Scientist: The target is COG1872, from a hydrothermal vent metagenome: MQREKSSHSDSPTKNYLSPAPDKAGIYLKVILQPGASKEMIVGPYQGSLKVKVNSRPVEGAANKNLVALISKSMHVAKSSIVIKQGKTSRSKVLLIKGITMNEADKYIDAVIAKSNR

The starting design is a nanobody: QVQLVESGGGLVQAGDSLRLSCAASGRTFGLSELGWFRQAPGKERERVASIDVNDGKTDYADSVKGRFTISRDNAKRTLYLQMNTLKPEDTAVYYCAADFFFRGRYWGQGTQVTVSS

The predicted pose of the binder on its target:
């Protein structure tokens, strides 16, 4: 078995980000904490980005709130965000179109820094 | 830690059909896409067909559309490539590939397909 030398993360800084093929965007791995009083991106947690949402767990409302929060945080349209995996799970993989790895990395750092104030 | 083993290659005549198989073993969580690639002597490896693991959407190279069909059997953990109306230009080593959201791409060792005129 040969493993291709990675072109997906030439300088990886975050385990929860990877480039999607053919410059389609990026993959973002998240873990939801539902039932929070405030919706926010918290920070890295066990290889995922932890996100608090103000909804009941594992329901369609949680997904809608997640997409809205990521859209705002990454400066992309909600329609550019697709839940690729984990629609009914707290652990999810998102495809975010129209954004580069460098942009996503920068925006996430800024949002986490803001949350820690 | 995924292993991919191709089989079903061989020598056939133009106009013949051939079915390739790729047996997958090992850890497959986080699998995003499966595909077939080929490499003819002196040429770069090229994508032939792919299938999205989550929605089943397929994609084909223009040179094989209408002749080749990718499919999978999840119970057997096997990926197939049905190749109909084979041409000498289809002669290549065919490789199975597994793309993961965050683990990169894994390759099989390849199986030779030779189409004589």
């Amino acid at each position: 078995m040969q493993r291709e030398k990675s072109s997906h993360s030439d300088s990886p800084t975050k385990n929860y980000l990877s480039p999607a093929p053919d410059k389609a965007g990026i993959y973002l791995k998240v873990i939801l904490q539902p039932g929070a009083s405030k919706e926010m991106i918290v920070g890295p947690y066990q290889g995922s980005l932890k996100v608090k949402v103000n909804s009941r767990p594992v329901e369609g409302a949680a997904n809608k709130n997640l997409v809205a929060l990521i859209s705002k945080s990454m400066h992309v349209a909600k329609s550019s965000i697709v839940i690729k995996q984990g629609k009914t799970s707290r652990s999810k993989v998102l495809l975010i179109k129209g954004i580069t790895m460098n942009e996503a990395d920068k925006y996430i750092d800024a949002v986490i820094a803001k949350s820690n104030r | 830690q995924v292993q991919l083993v191709e089989s079903g290659g061989g020598l056939v005549q133009a106009g013949d059909s051939l079915r390739l198989s790729c047996a997958a073993s090992g850890r497959t969580f986080g699998l995003s896409e499966l595909g077939w690639f080929r490499q003819a002597p002196g040429k770069e490896r090229e994508r032939v067909a792919s299938i999205d693991v989550n929605d089943g959407k397929t994609d084909y190279a223009d040179s094989v559309k209408g002749r080749f069909t990718i499919s999978r059997d999840n119970a057997k953990r096997t990926l197939y490539l049905q190749m109909n109306t084979l041409k000498p230009e289809d002669t290549a080593v065919y490789y199975c590939a597994a793309d993961f959201f965050f683990r990169g791409r894994y390759w099989g060792q390849g199986t030779q397909v030779t189409v004589s005129s």

How does it sit?

Colleague: Every structure and binding change here is a computed prediction, not a measurement. Numbering runs sequentially along each chain, without an antibody scheme.

The nanobody's CDR3 lies against the target's strands. Its Phe101 packs against target Tyr27, Lys84, Gln85 and Val93, with a backbone hydrogen bond to Ser18, while its Phe102 covers target Tyr16, Leu17, Ser18, Tyr27, Lys29 and Val93. Binder Arg47 and Asp52 form salt bridges with target Asp22 and Lys84, respectively, and binder Asn54 hydrogen-bonds to target Gln85. Binder Arg103, Tyr106 and Trp107 meet the target's N-terminal loop.

Scientist: Binder Arg105, in CDR3, only grazes target Arg3 and Glu4. Before I put Arg105Tyr on the order sheet, does it hurt binding?

Colleague: Yes, predicted binding suffers, and the mutant has no reliable pose. Losing the positive charge may matter, but such faint contacts don't explain it.

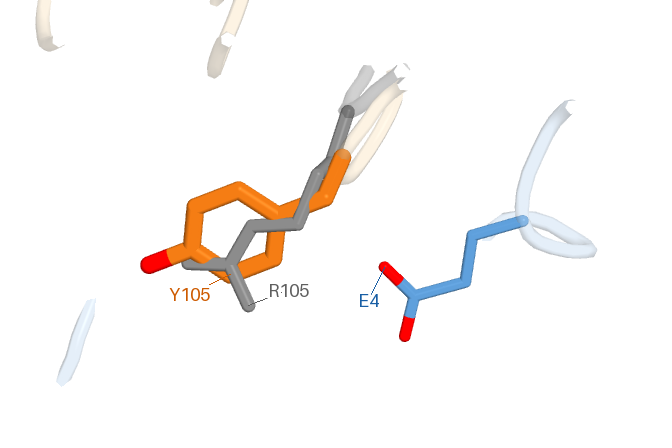
Arg105Tyr is overlaid on the parent pose near target Glu4, with the old side chain gray, the new one orange and the target's residues blue. Each close-up shows one of several predicted models, with close polar atoms joined by dashes; some don't hold up in repeat predictions, and the text doesn't count them.

Scientist: In the same loop, Arg103 makes a backbone hydrogen bond to target Arg3. Would you estimate that Arg103Phe strengthens, weakens or preserves binding?

Colleague: Roughly preserves it, by this estimate, so it isn't adopted. The ring just brushes target Arg3 and Lys29. Binder Phe29 gains packing against target Lys29 while binder Asp52 loses its salt bridge, changes that may offset each other.

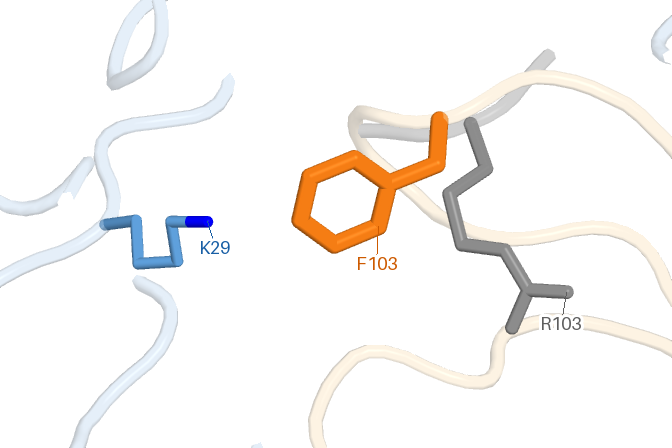
Arg103Phe is shown with target Lys29.

Scientist: Asn54 in CDR2 bonds to target Gln85, and Phe102 covers the patch around target Tyr27. Predict the consequence of Asn54Asp+Phe102Ser for target engagement.

Colleague: Weaker engagement is predicted, with no dependable placement. Serine removes a broad packing surface, a plausible cause, but the two mutations can't be separated.

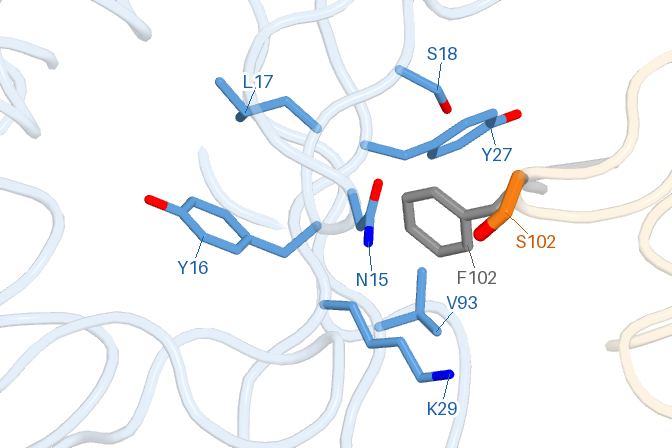
Phe102Ser is overlaid on the parent pose among target Tyr16, Tyr27, Lys29 and Val93.

Scientist: Tyr106 in CDR3 rests against target Arg3. What verdict would you give Tyr106Trp?

Colleague: Favourable; modelled binding goes up, and this becomes the parent sequence. Tryptophan still rests on target Arg3, and binder Asn54 gains packing against target Gln85. The larger ring may suit arginine's flat charged group, though the benefit could be indirect.

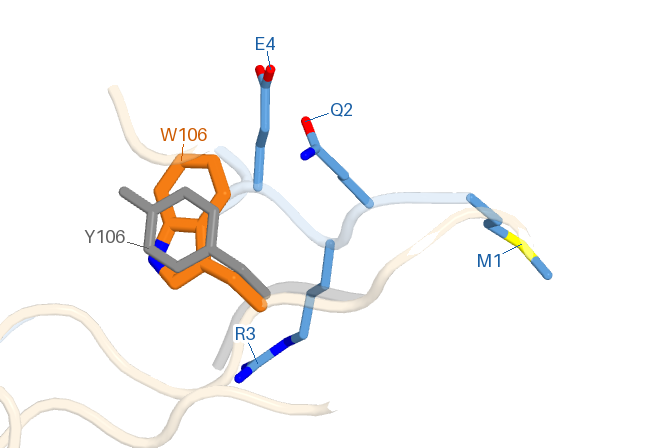
Tyr106Trp is shown with target Met1, Gln2, Arg3 and Glu4.

Scientist: Now binder Trp106 lies on target Arg3, while Arg105 has no stable partner. Before I order Arg105Gln+Trp106Phe, does it hurt?

Colleague: Yes, predicted binding suffers badly, and no convincing pose emerges. The lost charge, the smaller ring or both could be responsible.

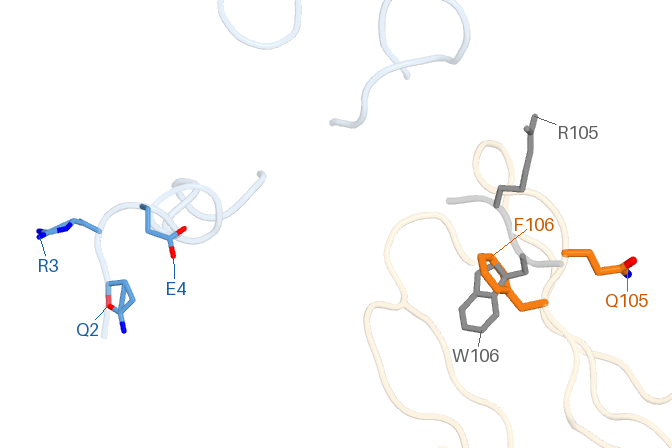
Arg105Gln+Trp106Phe is shown with target Gln2, Arg3 and Glu4.

Scientist: Ser32 in CDR1 makes no consistent target contact. What is your best estimate for Ser32Ala?

Colleague: It strengthens binding, by this estimate, and joins the parent sequence. Alanine only skims target Tyr27, but binder Asp99 now packs against target Pro21, and binder Arg105 forms a salt bridge with target Asp22. Removing the hydroxyl may let the neighbouring loops settle better.

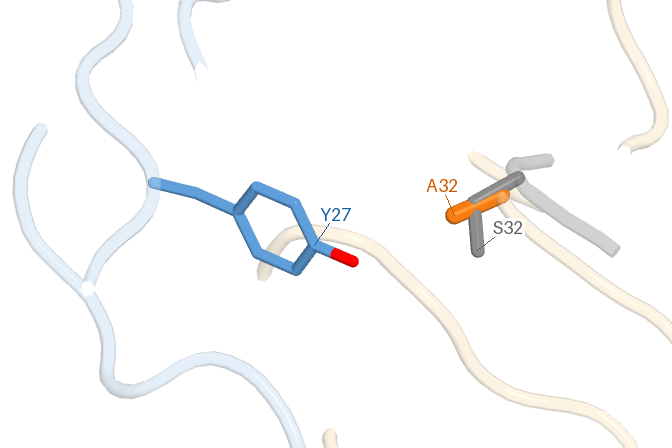
Ser32Ala is shown with target Tyr27.

Scientist: Binder Phe102 still covers the patch including target Tyr16, Tyr27 and Val93. Predict the consequence of Phe102Leu.

Colleague: Much weaker engagement is expected, and the pose becomes uncertain. Leucine is hydrophobic too, so the patch seems to need the broad, flat shape of the ring.

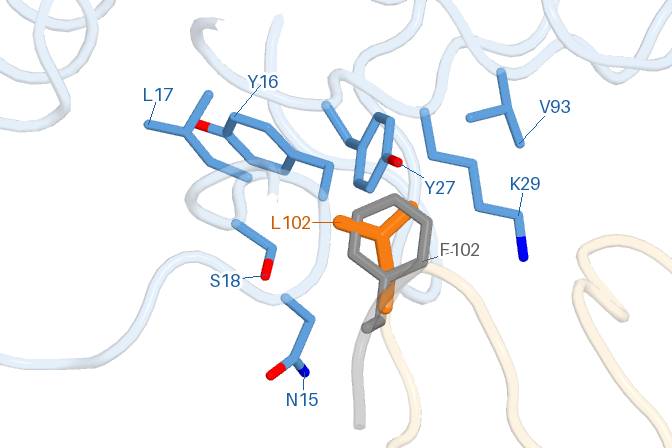
Phe102Leu is shown among target Tyr16, Tyr27, Lys29 and Val93.

Scientist: Binder Asn54 currently hydrogen-bonds to the backbone of target Lys84 and leans on Gln85. Your verdict on Asn54Ser?

Colleague: Unfavourable; computed binding goes down. Serine hardly reaches target Lys84. Binder Asp99 loses its packing against target Pro21, although binder Gln109 picks up target Met1. Serine is probably too short to replace the amide's contacts.

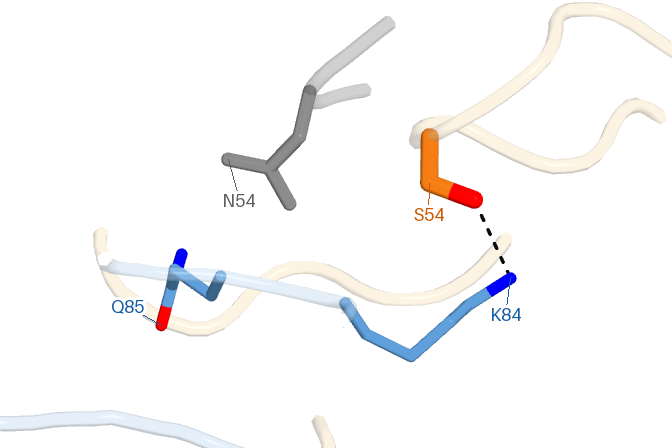
Asn54Ser is shown with target Lys84 and Gln85.

Scientist: That same Asn54 shares target Lys84 and Gln85 with binder Phe101, which also touches target Ser18, Tyr27 and Val93. Before Asn54Arg+Phe101Asp goes on the order sheet, does it hurt?

Colleague: Yes, predicted binding drops sharply, with no trustworthy pose. Aspartate puts a charge where a ring packed, and arginine may repel target Lys84. Either could contribute.

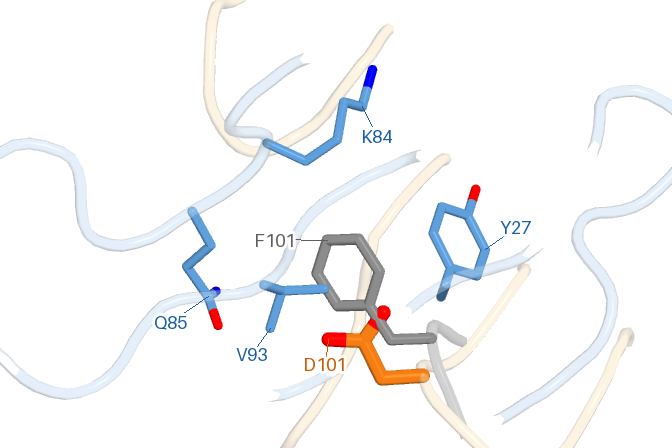
Phe101Asp is overlaid on the parent pose among target Tyr27, Lys84, Gln85 and Val93.

Scientist: Gly104 in CDR3 lightly brushes target Ser6. Does Gly104Leu strengthen, weaken or preserve binding?

Colleague: Weakens it greatly, by this estimate, leaving the placement unresolved. That small contact doesn't account for it. Glycine may permit a backbone turn that leucine disfavours, or there may be no room for a side chain.

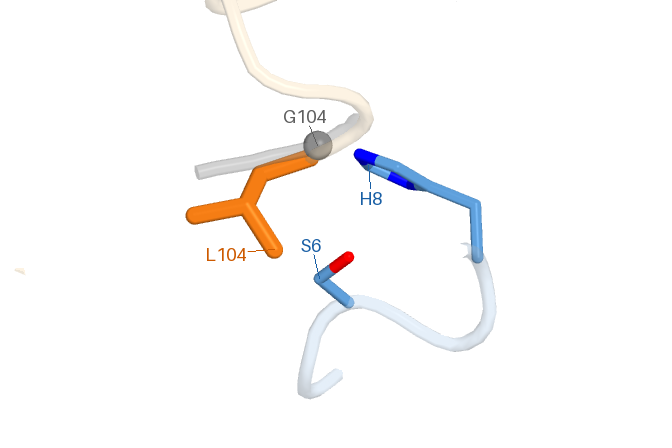
Gly104Leu is overlaid on the parent pose near target Ser6 and His8.

Scientist: Binder Phe101 sits against target Tyr27, Lys84, Gln85 and Val93, with its backbone bond to Ser18. Predict the consequence of Phe101Val alone.

Colleague: Far weaker engagement is predicted, with no settled pose. Valine could in principle keep a backbone bond, but its short, branched side chain probably can't span the surface the ring covers.

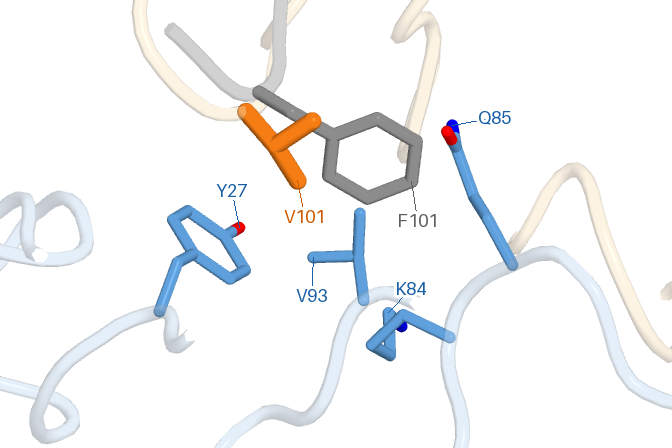
Phe101Val is shown with target Tyr27, Lys84, Gln85 and Val93.

Scientist: Next door, binder Phe102 lies among target Tyr16, Leu17, Ser18, Tyr27, Lys29 and Val93. What verdict would you give Phe102Tyr?

Colleague: Strongly unfavourable; modelled binding falls, and the mutant can't be placed with confidence. Only a hydroxyl is added, which suggests the site lacks either room or a hydrogen-bond partner for it. Taken with leucine, this points to a close fit around phenylalanine.

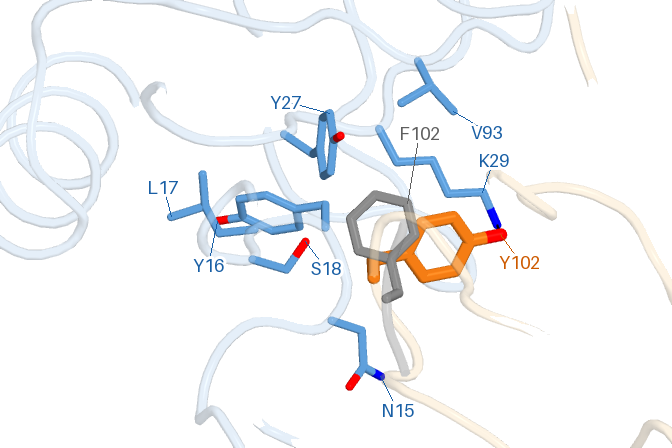
Phe102Tyr is shown among target Tyr16, Leu17, Ser18, Tyr27, Lys29 and Val93.

Scientist: In the current parent sequence, Trp106 only grazes target Glu4. Before I order the reversal, Trp106Tyr, does it hurt?

Colleague: No, it's predicted to be essentially neutral, and tryptophan stays. Tyrosine packs against target Met1 and Arg3 without a net gain. Tryptophan's earlier advantage apparently depends on the surrounding sequence.

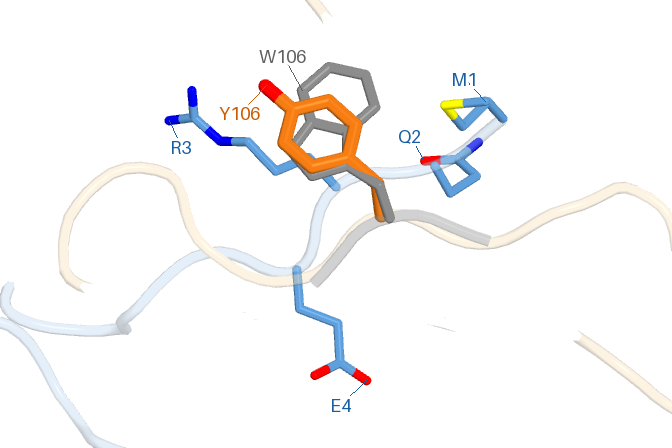
Trp106Tyr is shown with target Met1, Gln2, Arg3 and Glu4.

Scientist: Neither Phe29 nor Glu33 in CDR1 has a lasting target contact. What is your estimate for Phe29Asp+Glu33Ile?

Colleague: It strengthens binding, by this estimate, and both enter the parent sequence. The pose shifts, and Ile33 packs against target Pro21, while Asp29 has no steady partner. Binder Arg47 regains its salt bridge to target Asp22 as Arg105 loses its own. Binder Phe102 adds target Leu28, and binder Asn54 loses its bond to the target Lys84 backbone. A nonpolar side chain against proline's ring makes chemical sense, but neither mutation can be credited alone.

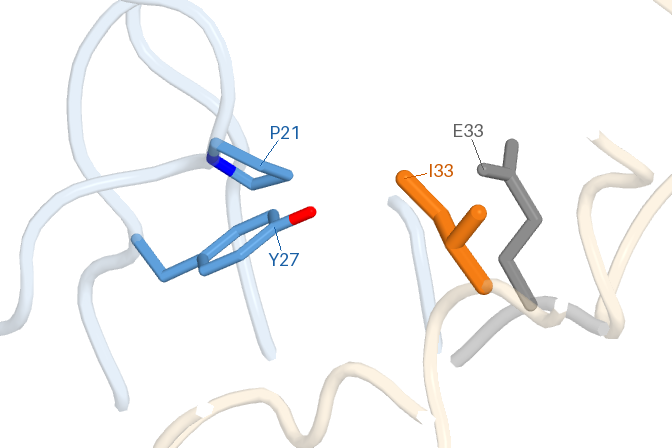
Glu33Ile is shown with target Pro21 and Tyr27.

Scientist: In that pose, binder Trp106 has no regular target contact. Predict the consequence of Trp106Tyr here.

Colleague: No real change in engagement is expected, so the parent sequence stands. Tyrosine only skims target Gln2 and Arg3. The position now seems peripheral enough to accept either ring.

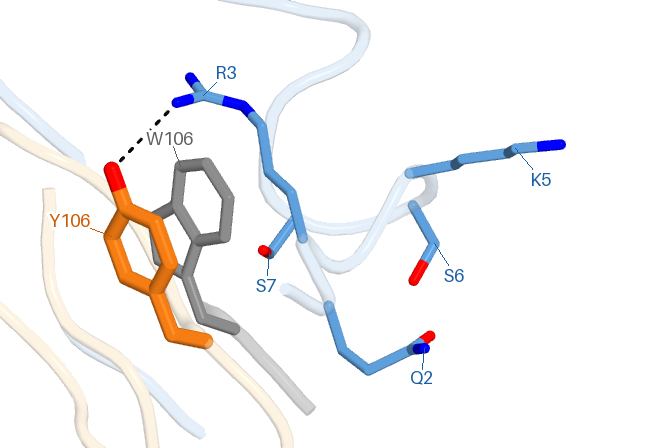
Trp106Tyr is shown with target Gln2, Arg3, Lys5, Ser6 and Ser7.

Scientist: Asp52 in CDR2 forms a salt bridge with target Lys84. Your verdict on Asp52Arg?

Colleague: Unfavourable; predicted binding goes down steeply. Arginine puts a positive charge close to target Lys84, and the bridge from binder Arg47 to target Asp22 also disappears. Trading attraction for repulsion is the likely cause.

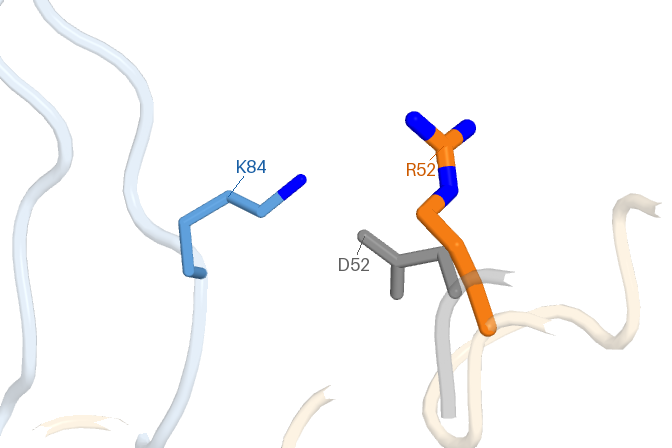
Asp52Arg is shown with target Lys84.

Scientist: Binder Phe101 keeps its contacts around target Tyr27 and Val93, while binder Arg105 just reaches target Pro21. Before I order Phe101Leu+Arg105Ser, does it hurt?

Colleague: Yes, computed binding suffers severely, with no clear pose. Losing the ring would fit the valine result, but replacing Arg105 was also unfavourable on its own, so both are suspects.

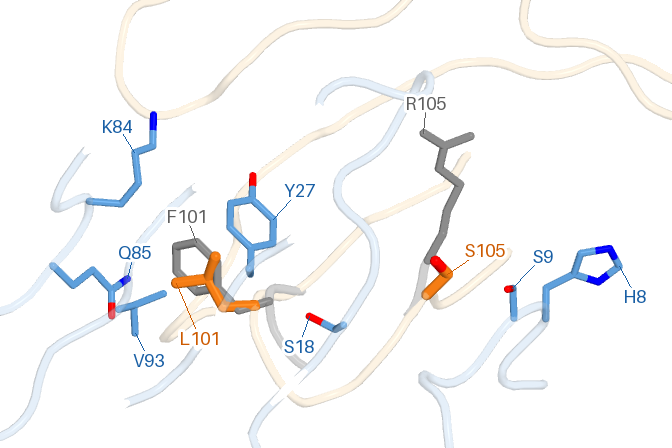
Phe101Leu+Arg105Ser is shown with target residues including Ser18, Tyr27, Lys84, Gln85 and Val93.

Scientist: Binder Phe101 and Phe102 cover adjoining patches, sharing target Tyr27 and Val93. Does Phe101Tyr+Phe102His strengthen, weaken or preserve binding?

Colleague: Weakens it greatly, by this estimate, and no reliable arrangement appears. Both rings become more polar, which may be costly to bury, though their separate effects are unknown.

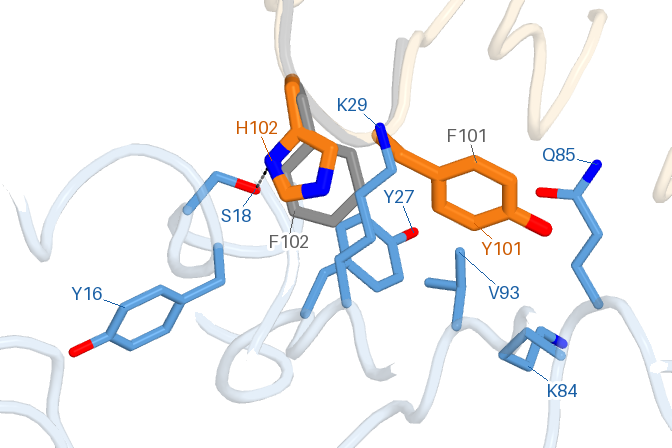
Phe101Tyr+Phe102His is shown with target Tyr16, Ser18, Tyr27, Lys29, Lys84, Gln85 and Val93.

Scientist: Which design comes out best overall?

Colleague: The one carrying Phe29Asp+Ser32Ala+Glu33Ile+Tyr106Trp. It is predicted to bind far better than the start, with moderate confidence in its interface. Its sequence is: QVQLVESGGGLVQAGDSLRLSCAASGRTDGLAILGWFRQAPGKERERVASIDVNDGKTDYADSVKGRFTISRDNAKRTLYLQMNTLKPEDTAVYYCAADFFFRGRWWGQGTQVTVSS

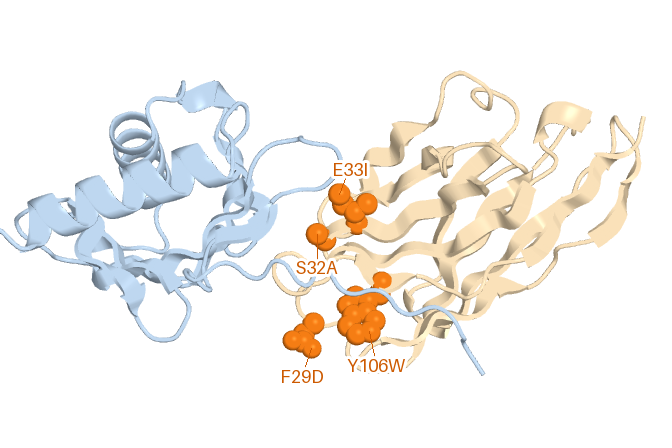
The whole final complex shows the target in pale blue and the binder in pale orange, with side chains that differ from the start as orange spheres.

Scientist: So what does this target want from a binder?

Colleague: The predictions favour phenylalanines at binder positions 101 and 102, covering the strands around target Tyr27 and Val93. Around them, they favour Asp52 opposite target Lys84, Arg47 opposite target Asp22, and the amide of Asn54 beside target Gln85. In CDR1, they prefer a small alanine at 32 and, as a pair with Asp29, a nonpolar Ile33 against target Pro21. Binder position 106 ends up accepting tryptophan or tyrosine.

They argue against shrinking either phenylalanine, adding even a hydroxyl at 102, placing a positive charge at 52, or shortening Asn54. They also favour keeping binder Gly104 and Arg105, where every replacement tried fares worse despite how little those residues touch the target.